Designing a minibinder against a Vulcanisaeta RelE family toxin

The surface this binder covers is a patch where a strand of the target runs beside its helices. Hydrophobic side chains and an asparagine occupy the middle, while a glutamate and a lysine offer charges at the margins. The target is a RelE family toxin from a type II toxin-antitoxin system of Vulcanisaeta, and the binder is a helical protein of 73 residues. All structures and outcomes here are model predictions, not experimental results.

Target sequence: MSEYSVRFTRKAKKTLDNLPNDVRNRILARINELIINPICEKRLKGRLERLCRMRIGDYRVVYLIDHENQVVVIIDIGKRENIYDRL

Starting binder: MKKELEKFYDEFRKAVDKKDEKLALSIYEKGKKEFSDDKKISKMLKRVDVNSDDLMIEFQLLLVALNQYIKSQ

A model of the two together, with the target as the first chain:
């Protein structure tokens, strides 16, 4: 067993539900890759340094990797200009 | 095998798109039995935690994985 489980915050779920289908599917495809290979692509700065982000077009996915419990937590999904202010 | 998988995918996708969780779960469980002898398909199906609070999103993740697998065949 080598794959991580995934969990979503309420905010991340709400955003996914409201995305256009093609964008949602692209984000889900990248999350599938992350579950198989849980790597922090880019660490956030400052007080958010435990959080990671990945870029899909104009969108950013903010996540946390809990290696101890083998879980990826999807914290937030949003456009580049807004996502960091609301964390 | 590919025709059966494509039929399963289409039925499953429609149930998920309608947000019909009971129907999606029923189709998913049938798929686990139907493809139990295929190691790759069975592994993808077993990723789903049926007790998850996020079951419909897990089904969406499965659909994306299945589509990629079908296209790779």
């Amino acid at each position: 067993m080598s794959e991580y489980s995934v969990r979503f915050t309420r905010k991340a779920k709400k955003t996914l539900d409201n995305l256009p289908n093609d964008v949602r599917n692209r984000i889900l495809a990248r999350i599938n890759e992350l579950i198989i290979n849980p790597i922090c692509e880019k660490r956030l700065k400052g007080r958010l340094e435990r959080l990671c982000r990945m870029r899909i077009g104009d969108y950013r996915v903010v996540y946390l990797i809990d290696h101890e419990n083998q879980v990826v937590v999807i914290i937030d999904i949003g456009k580049r200009e807004n996502i960091y202010d609301r964390l | 095998m590919k025709k059966e998988l494509e039929k399963f995918y289409d039925e499953f996708r429609k149930a998920v798109d309608k947000k019909d969780e009971k129907l999606a779960l029923s189709i998913y469980e049938k798929g686990k039995k139907e493809f139990s002898d295929d190691k790759k398909i069975s592994k993808m199906l077993k990723r789903v935690d049926v007790n998850s609070d996020d079951l419909m999103i897990e089904f969406q993740l499965l659909l994306v994985a299945l589509n990629q697998y079908i296209k790779s065949q």

The binder presents mainly its fourth helix. From there, I57 rests against target F8, K13 and L16, and V64 against target N25, L28 and A29. Between them, L61 meets target L28, I31 and N32, with a backbone hydrogen bond to N32. Binder R47, in helix 3, lies against target I36 and forms a salt bridge with E3, while binder D54, in a loop, pairs with target K13. This design is our first lead, and each mutant is made from the current lead and compared with it.

The mutant L61M scores above the starting design. Methionine keeps the leucine's contacts and backbone hydrogen bond, and also reaches V6 and F8 on the target's strand. Its longer, unbranched side chain seems suited to spanning strand and helix, enough to outweigh binder V64 losing touch with target L28. The change is carried forward.

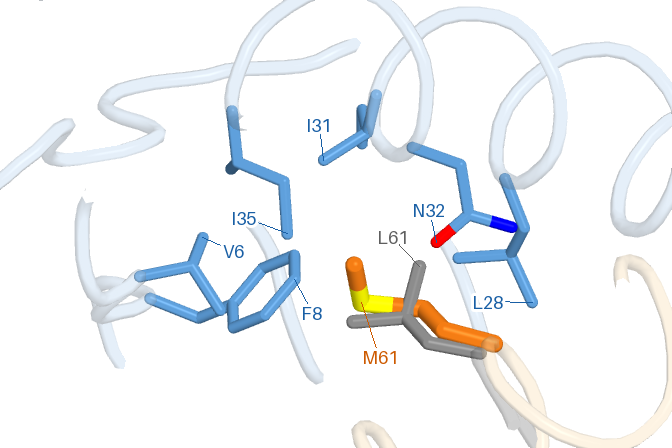
Binder change L61M, with the old side chain in gray, the new one in orange, and target V6, F8, L28, I31, N32 and I35 in blue. Dashes in these pictures mark polar contacts in a single prediction; only those that persist from model to model count as bonds in the text.

With F8->Y/E34->R/M61->L, the binder scores below the current lead. Its own positions 8 and 34, in helices 1 and 2, make no lasting contact with the target before or after. Leucine at 61 gives up target V6 and F8, which is the likeliest cause, although binder D54 and V64 regain some packing and the other changes could affect the fold.

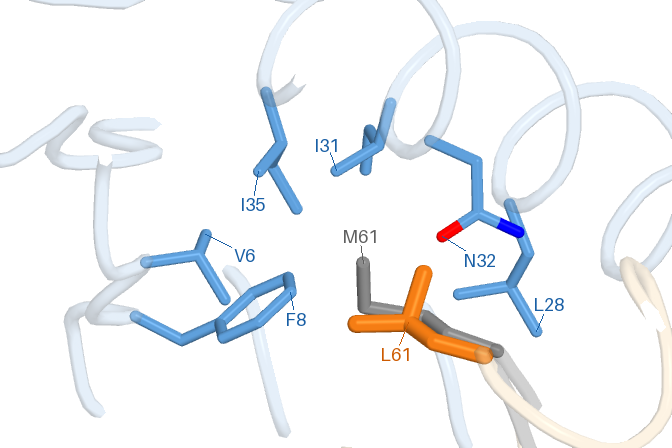
Binder change M61->L among target V6, F8, L28, I31 and N32.

R47->N/D54->M/Q68->M scores far below the current lead. The model cannot place this mutant reliably, so we can reason only from what is removed. Binder R47 loses the charge that pairs with target E3, and D54 the carboxylate that pairs with target K13 and, in the lead, hydrogen bonds to the backbone of target F8. Binder Q68 only grazes target A29, so the lost charges are the stronger suspects.

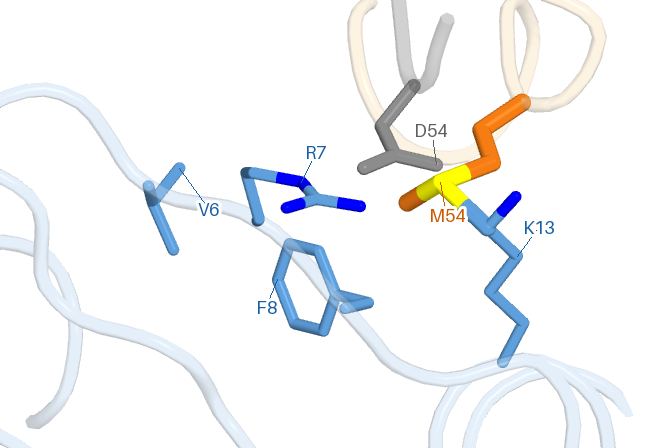
Binder change D54->M beside target V6, R7, F8 and K13.

Next comes R47->L/D54->L/A65->L, which also scores far below the lead and has no dependable binding geometry. Leucine can replace neither salt bridge, and at binder position 65 it adds bulk where alanine just brushes target N32. Any of these could contribute.

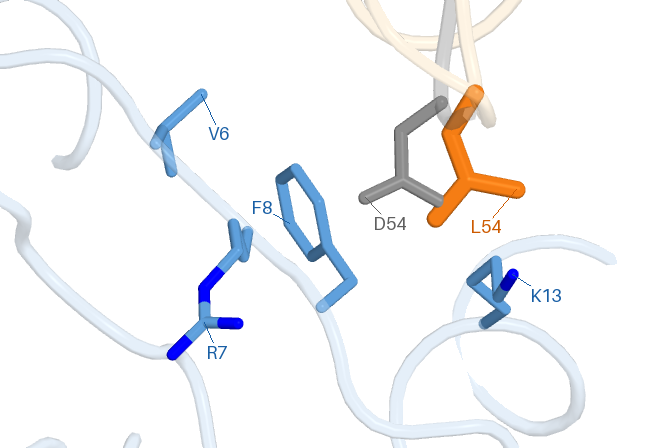
Binder change D54->L, laid onto the earlier design's pose, near target V6, R7, F8 and K13.

The single change A65->Y scores far below the current lead. Where the binder now sits is uncertain. Since this alanine in helix 4 lies close to target N32, a reasonable inference is that a tyrosine ring has too little room and keeps the helix from seating.

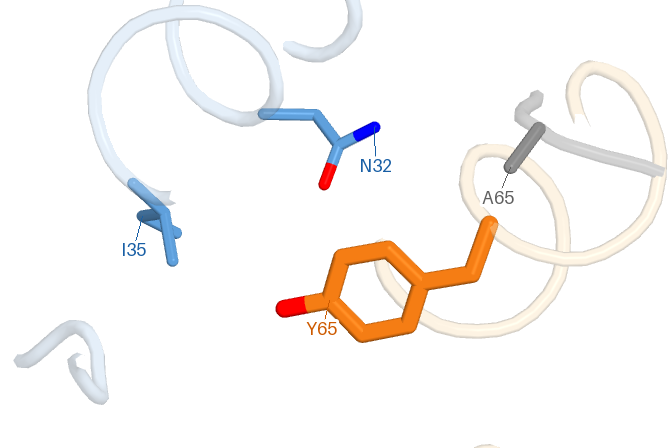
Binder change A65->Y next to target N32 and I35.

For M61->F, the score falls far below the lead's, and no trustworthy arrangement of the complex emerges. Phenylalanine is hydrophobic too, but its rigid ring probably cannot follow methionine's path among target V6, F8, L28 and I31 with the surrounding binder residues unchanged.

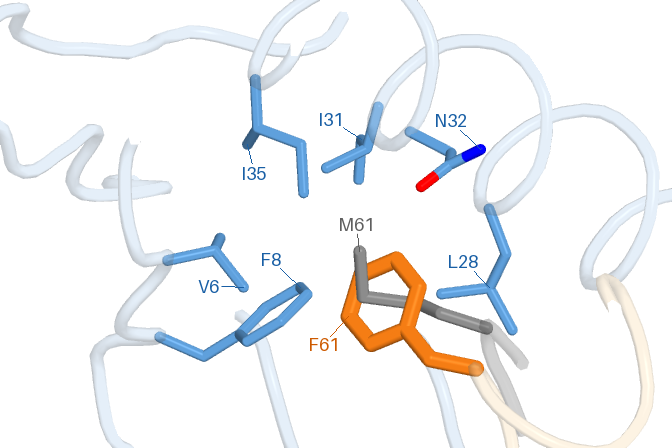
Binder change M61->F with target V6, F8, L28, I31 and N32.

The mutant R47->F/M61->H/A65->T scores far below the current lead, again without a reliable placement. It removes the salt bridge to target E3, puts a polar ring into the hydrophobic center, and adds a branched side chain beside target N32. We cannot divide the loss among these changes.

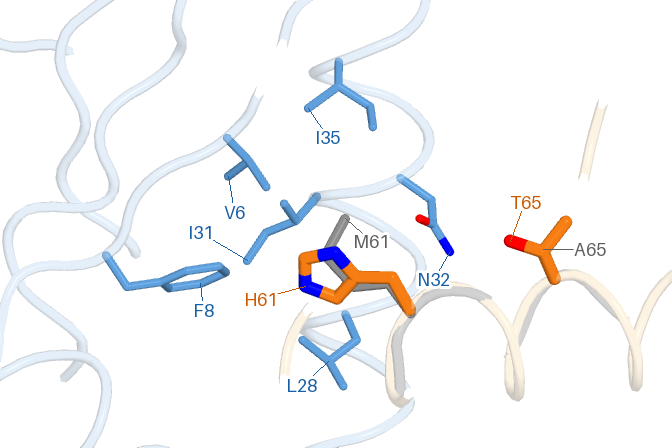
Binder changes M61->H/A65->T, laid onto the earlier design's pose, with target V6, F8, L28, I31, N32 and I35.

On its own, R47->G scores far below the lead. Arginine pairs with target E3 and lays its long side chain against I36, whereas glycine holds no steady contact. This isolates position 47 as important, though glycine may also loosen helix 3, so the salt bridge need not be the whole explanation.

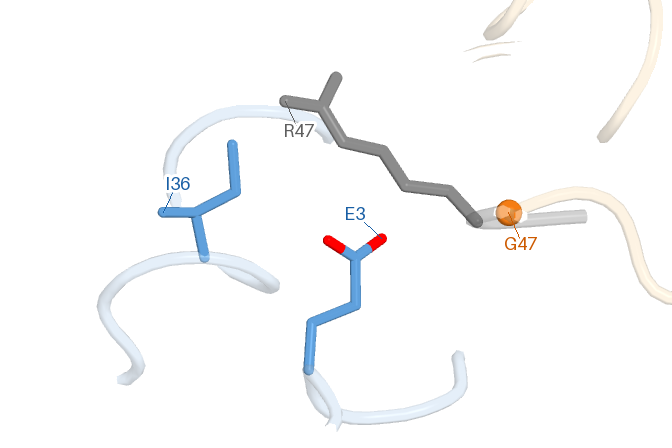
Binder change R47->G facing target E3 and I36.

D10->N/K43->R/E58->L scores above the current lead. The contacts do not explain why: binder position 10 stays off the interface, 43 still only skims target E3, and 58 only skims target V6. Replacing a carboxylate with leucine near the hydrophobic strand residues may help, but that change is not isolated. All three join M61 in the new lead.

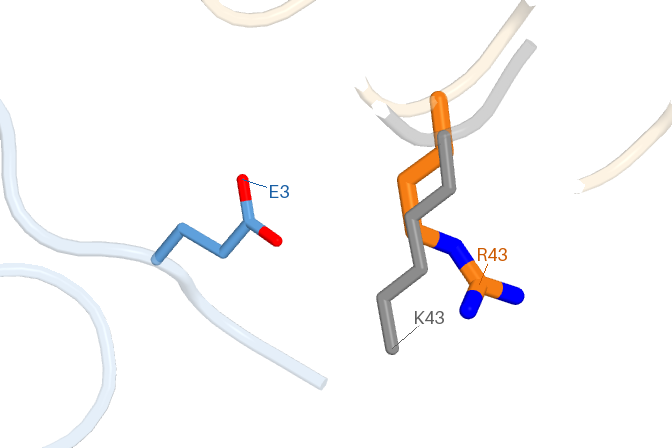
Binder change K43->R near target E3.

Making R43->H/R47->E/L58->F puts the score far below this new lead's. Binder positions 43 and 47 both disengage, and glutamate at 47 presumably repels target E3. Binder F58 does pack against target V6, but D54 loses its hold on target F8, and M61 slips from target I31. The charge reversal is a likely culprit, given the result with glycine at 47.

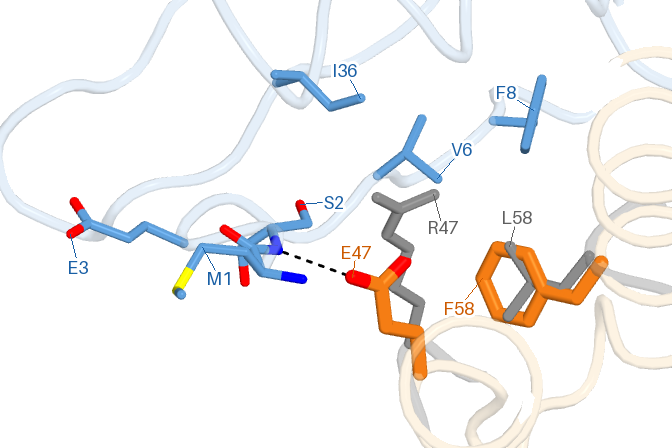
Binder changes R47->E/L58->F with target E3, V6, F8 and I36.

V64->Y scores far below the current lead. Valine touches target N25 and A29, while the larger tyrosine keeps only A29. Elsewhere, binder R47 leaves target I36 and binder M61 leaves target F8, suggesting that bulk at this end of helix 4 disturbs the fit across the interface.

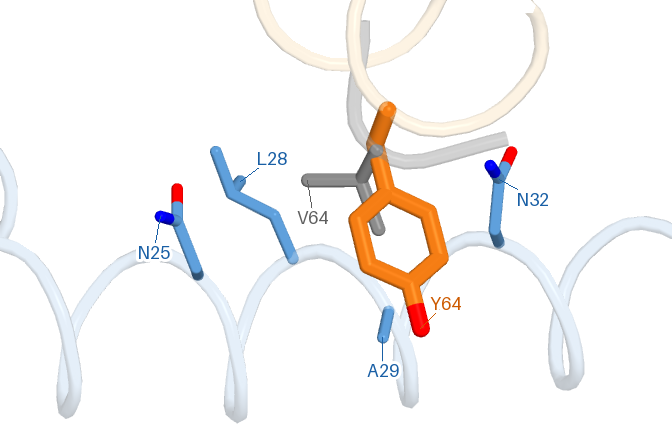
Binder change V64->Y beside target N25, L28, A29 and N32.

The combination L58->G/M61->Y/A65->V scores below the lead. Binder Y61 loses target F8 but hydrogen bonds to N32, against which binder V65 now packs. The whole binder shifts: R47 trades target I36 for hydrogen bonds to N32 and the V6 backbone, binder D49 meets target R7, and D54 lets go of target F8. Glycine at 58 may help make room for a ring at 61, but the new contacts apparently do not repay those lost.

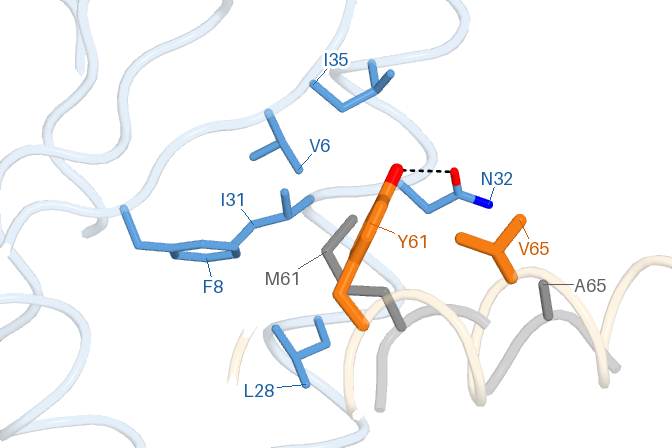
Binder changes M61->Y/A65->V among target V6, F8, L28, I31 and N32.

L58->F alone scores about level with the current lead. The ring packs more fully against target V6, binder R47 moves from target I36 to I35, and binder D54 adds packing with target K13. In return, D54 loses its hydrogen bond to target F8, and M61 loses target I31. The trade appears even, and L58 stays. This also points to the changes at 43 and 47 as the trouble in the earlier mutant containing F58.

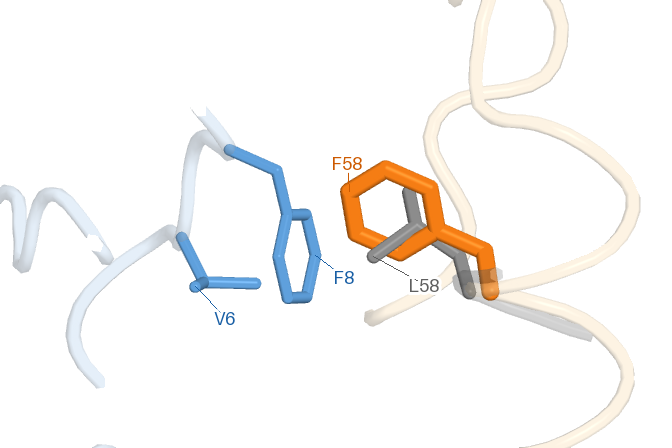
Binder change L58->F next to target V6 and F8.

Reverting with R43->K leaves the score essentially unchanged. Both positively charged side chains make only glancing contact with target E3. The lead keeps R43, but its earlier gain probably comes from N10, L58 or the pair.

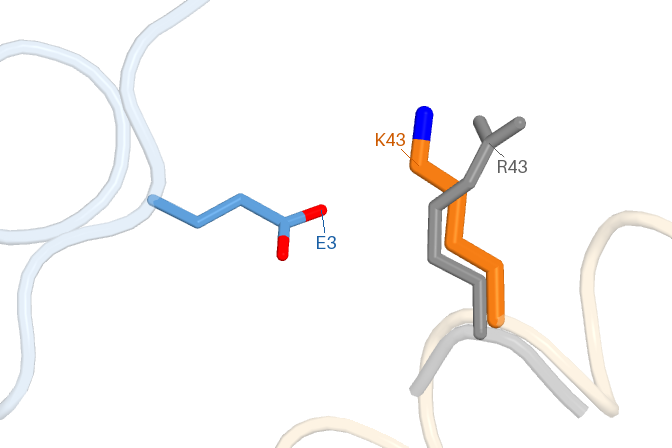
Binder change R43->K near target E3.

The mutant D54->S/L58->M/M61->L scores on a par with the lead and is not adopted. Serine gives up the hydrogen bond to target F8 and the salt bridge to K13, but neighboring binder D53 takes over that salt bridge. Binder M58 now covers target V6 and F8, while L61 contacts target F8, L28 and I31 and keeps the backbone hydrogen bond to N32. Neighbors seem able to compensate for each other, which would explain why leucine at 61 is tolerated here.

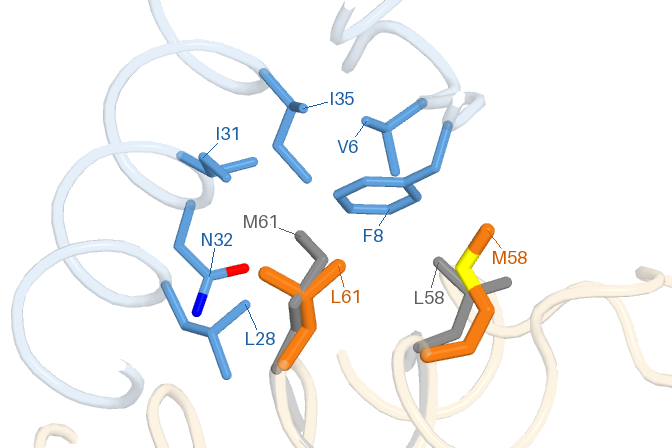
Binder changes L58->M/M61->L with target V6, F8, L28, I31 and N32.

With R43->I/I57->L/M61->A, the design scores far below the current lead. Binder L57 retains the isoleucine's partners, I43 lightly touches target I36, and D49 picks up target S5. Alanine at 61, however, reaches only target L28. An underfilled hydrophobic center is the most plausible cause, though the other changes may share in it.

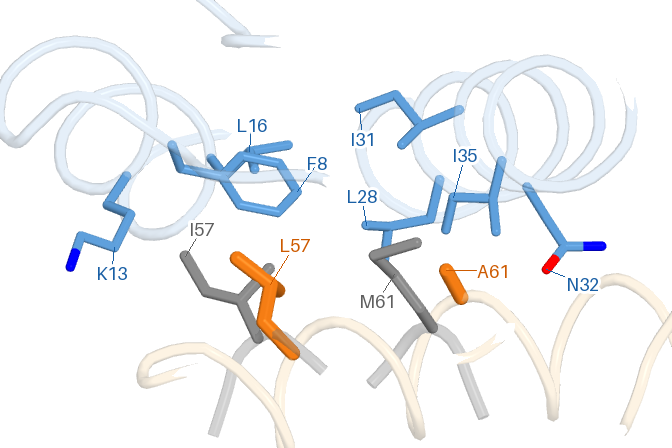
Binder changes I57->L/M61->A with target F8, K13, L16, L28, I31 and N32.

E29->K/D38->N/L66->I scores about the same as the lead, which stays as it is. These binder positions lie in helix 2, a loop and helix 4. None engages the target steadily before or after, which probably explains why even a charge reversal makes little difference.

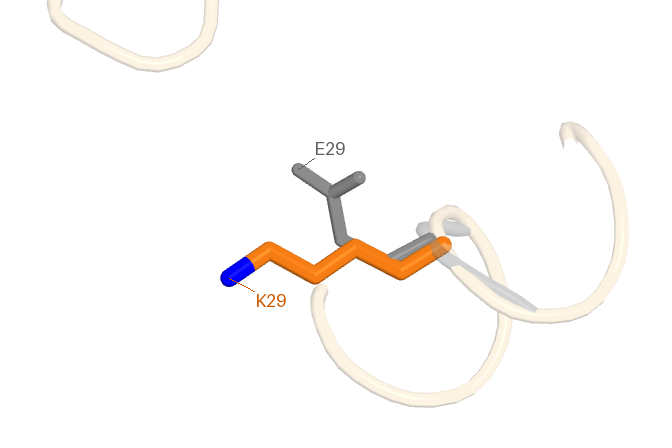
Binder change E29->K, with no target residue close enough to be drawn.

The best design overall carries D10->N/K43->R/E58->L/L61->M. It scores far above the starting binder, and its interface is predicted with confidence.

Final binder: MKKELEKFYNEFRKAVDKKDEKLALSIYEKGKKEFSDDKKISRMLKRVDVNSDDLMILFQMLLVALNQYIKSQ

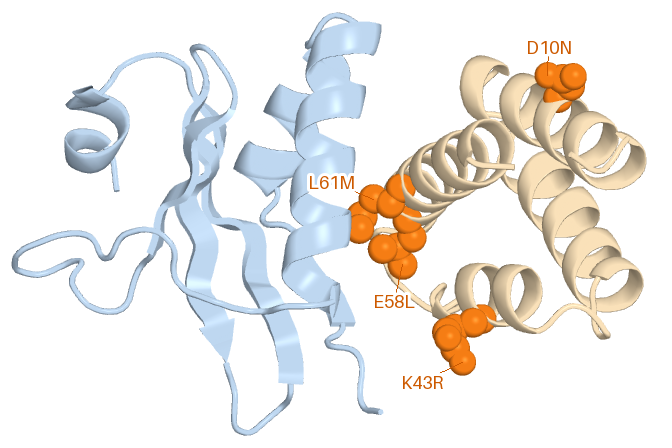
The whole final complex, with the target in pale blue, the binder in pale orange, and side chains that differ from the start as orange spheres.

Against this target, the predictions favor a helix with a flexible hydrophobic center. Methionine at binder position 61 spans target V6, F8, L28, I31 and N32, and leucine matches it only in a mutant that also carries M58 and S54. On either side, binder I57 covers target F8, K13 and L16, although it is never changed alone, and compact V64 fits against target N25 and A29. Position 58 accepts leucine or phenylalanine beside the strand, and position 65 appears best kept small.

At the margins, the predictions favor complementary charges: arginine at binder position 47 for target E3, and an aspartate at 54, or possibly 53, for target K13. Predicted binding suffers in mutants that replace R47, put a ring or an alanine at 61, or place tyrosine at 64 or 65, so these are the changes to avoid.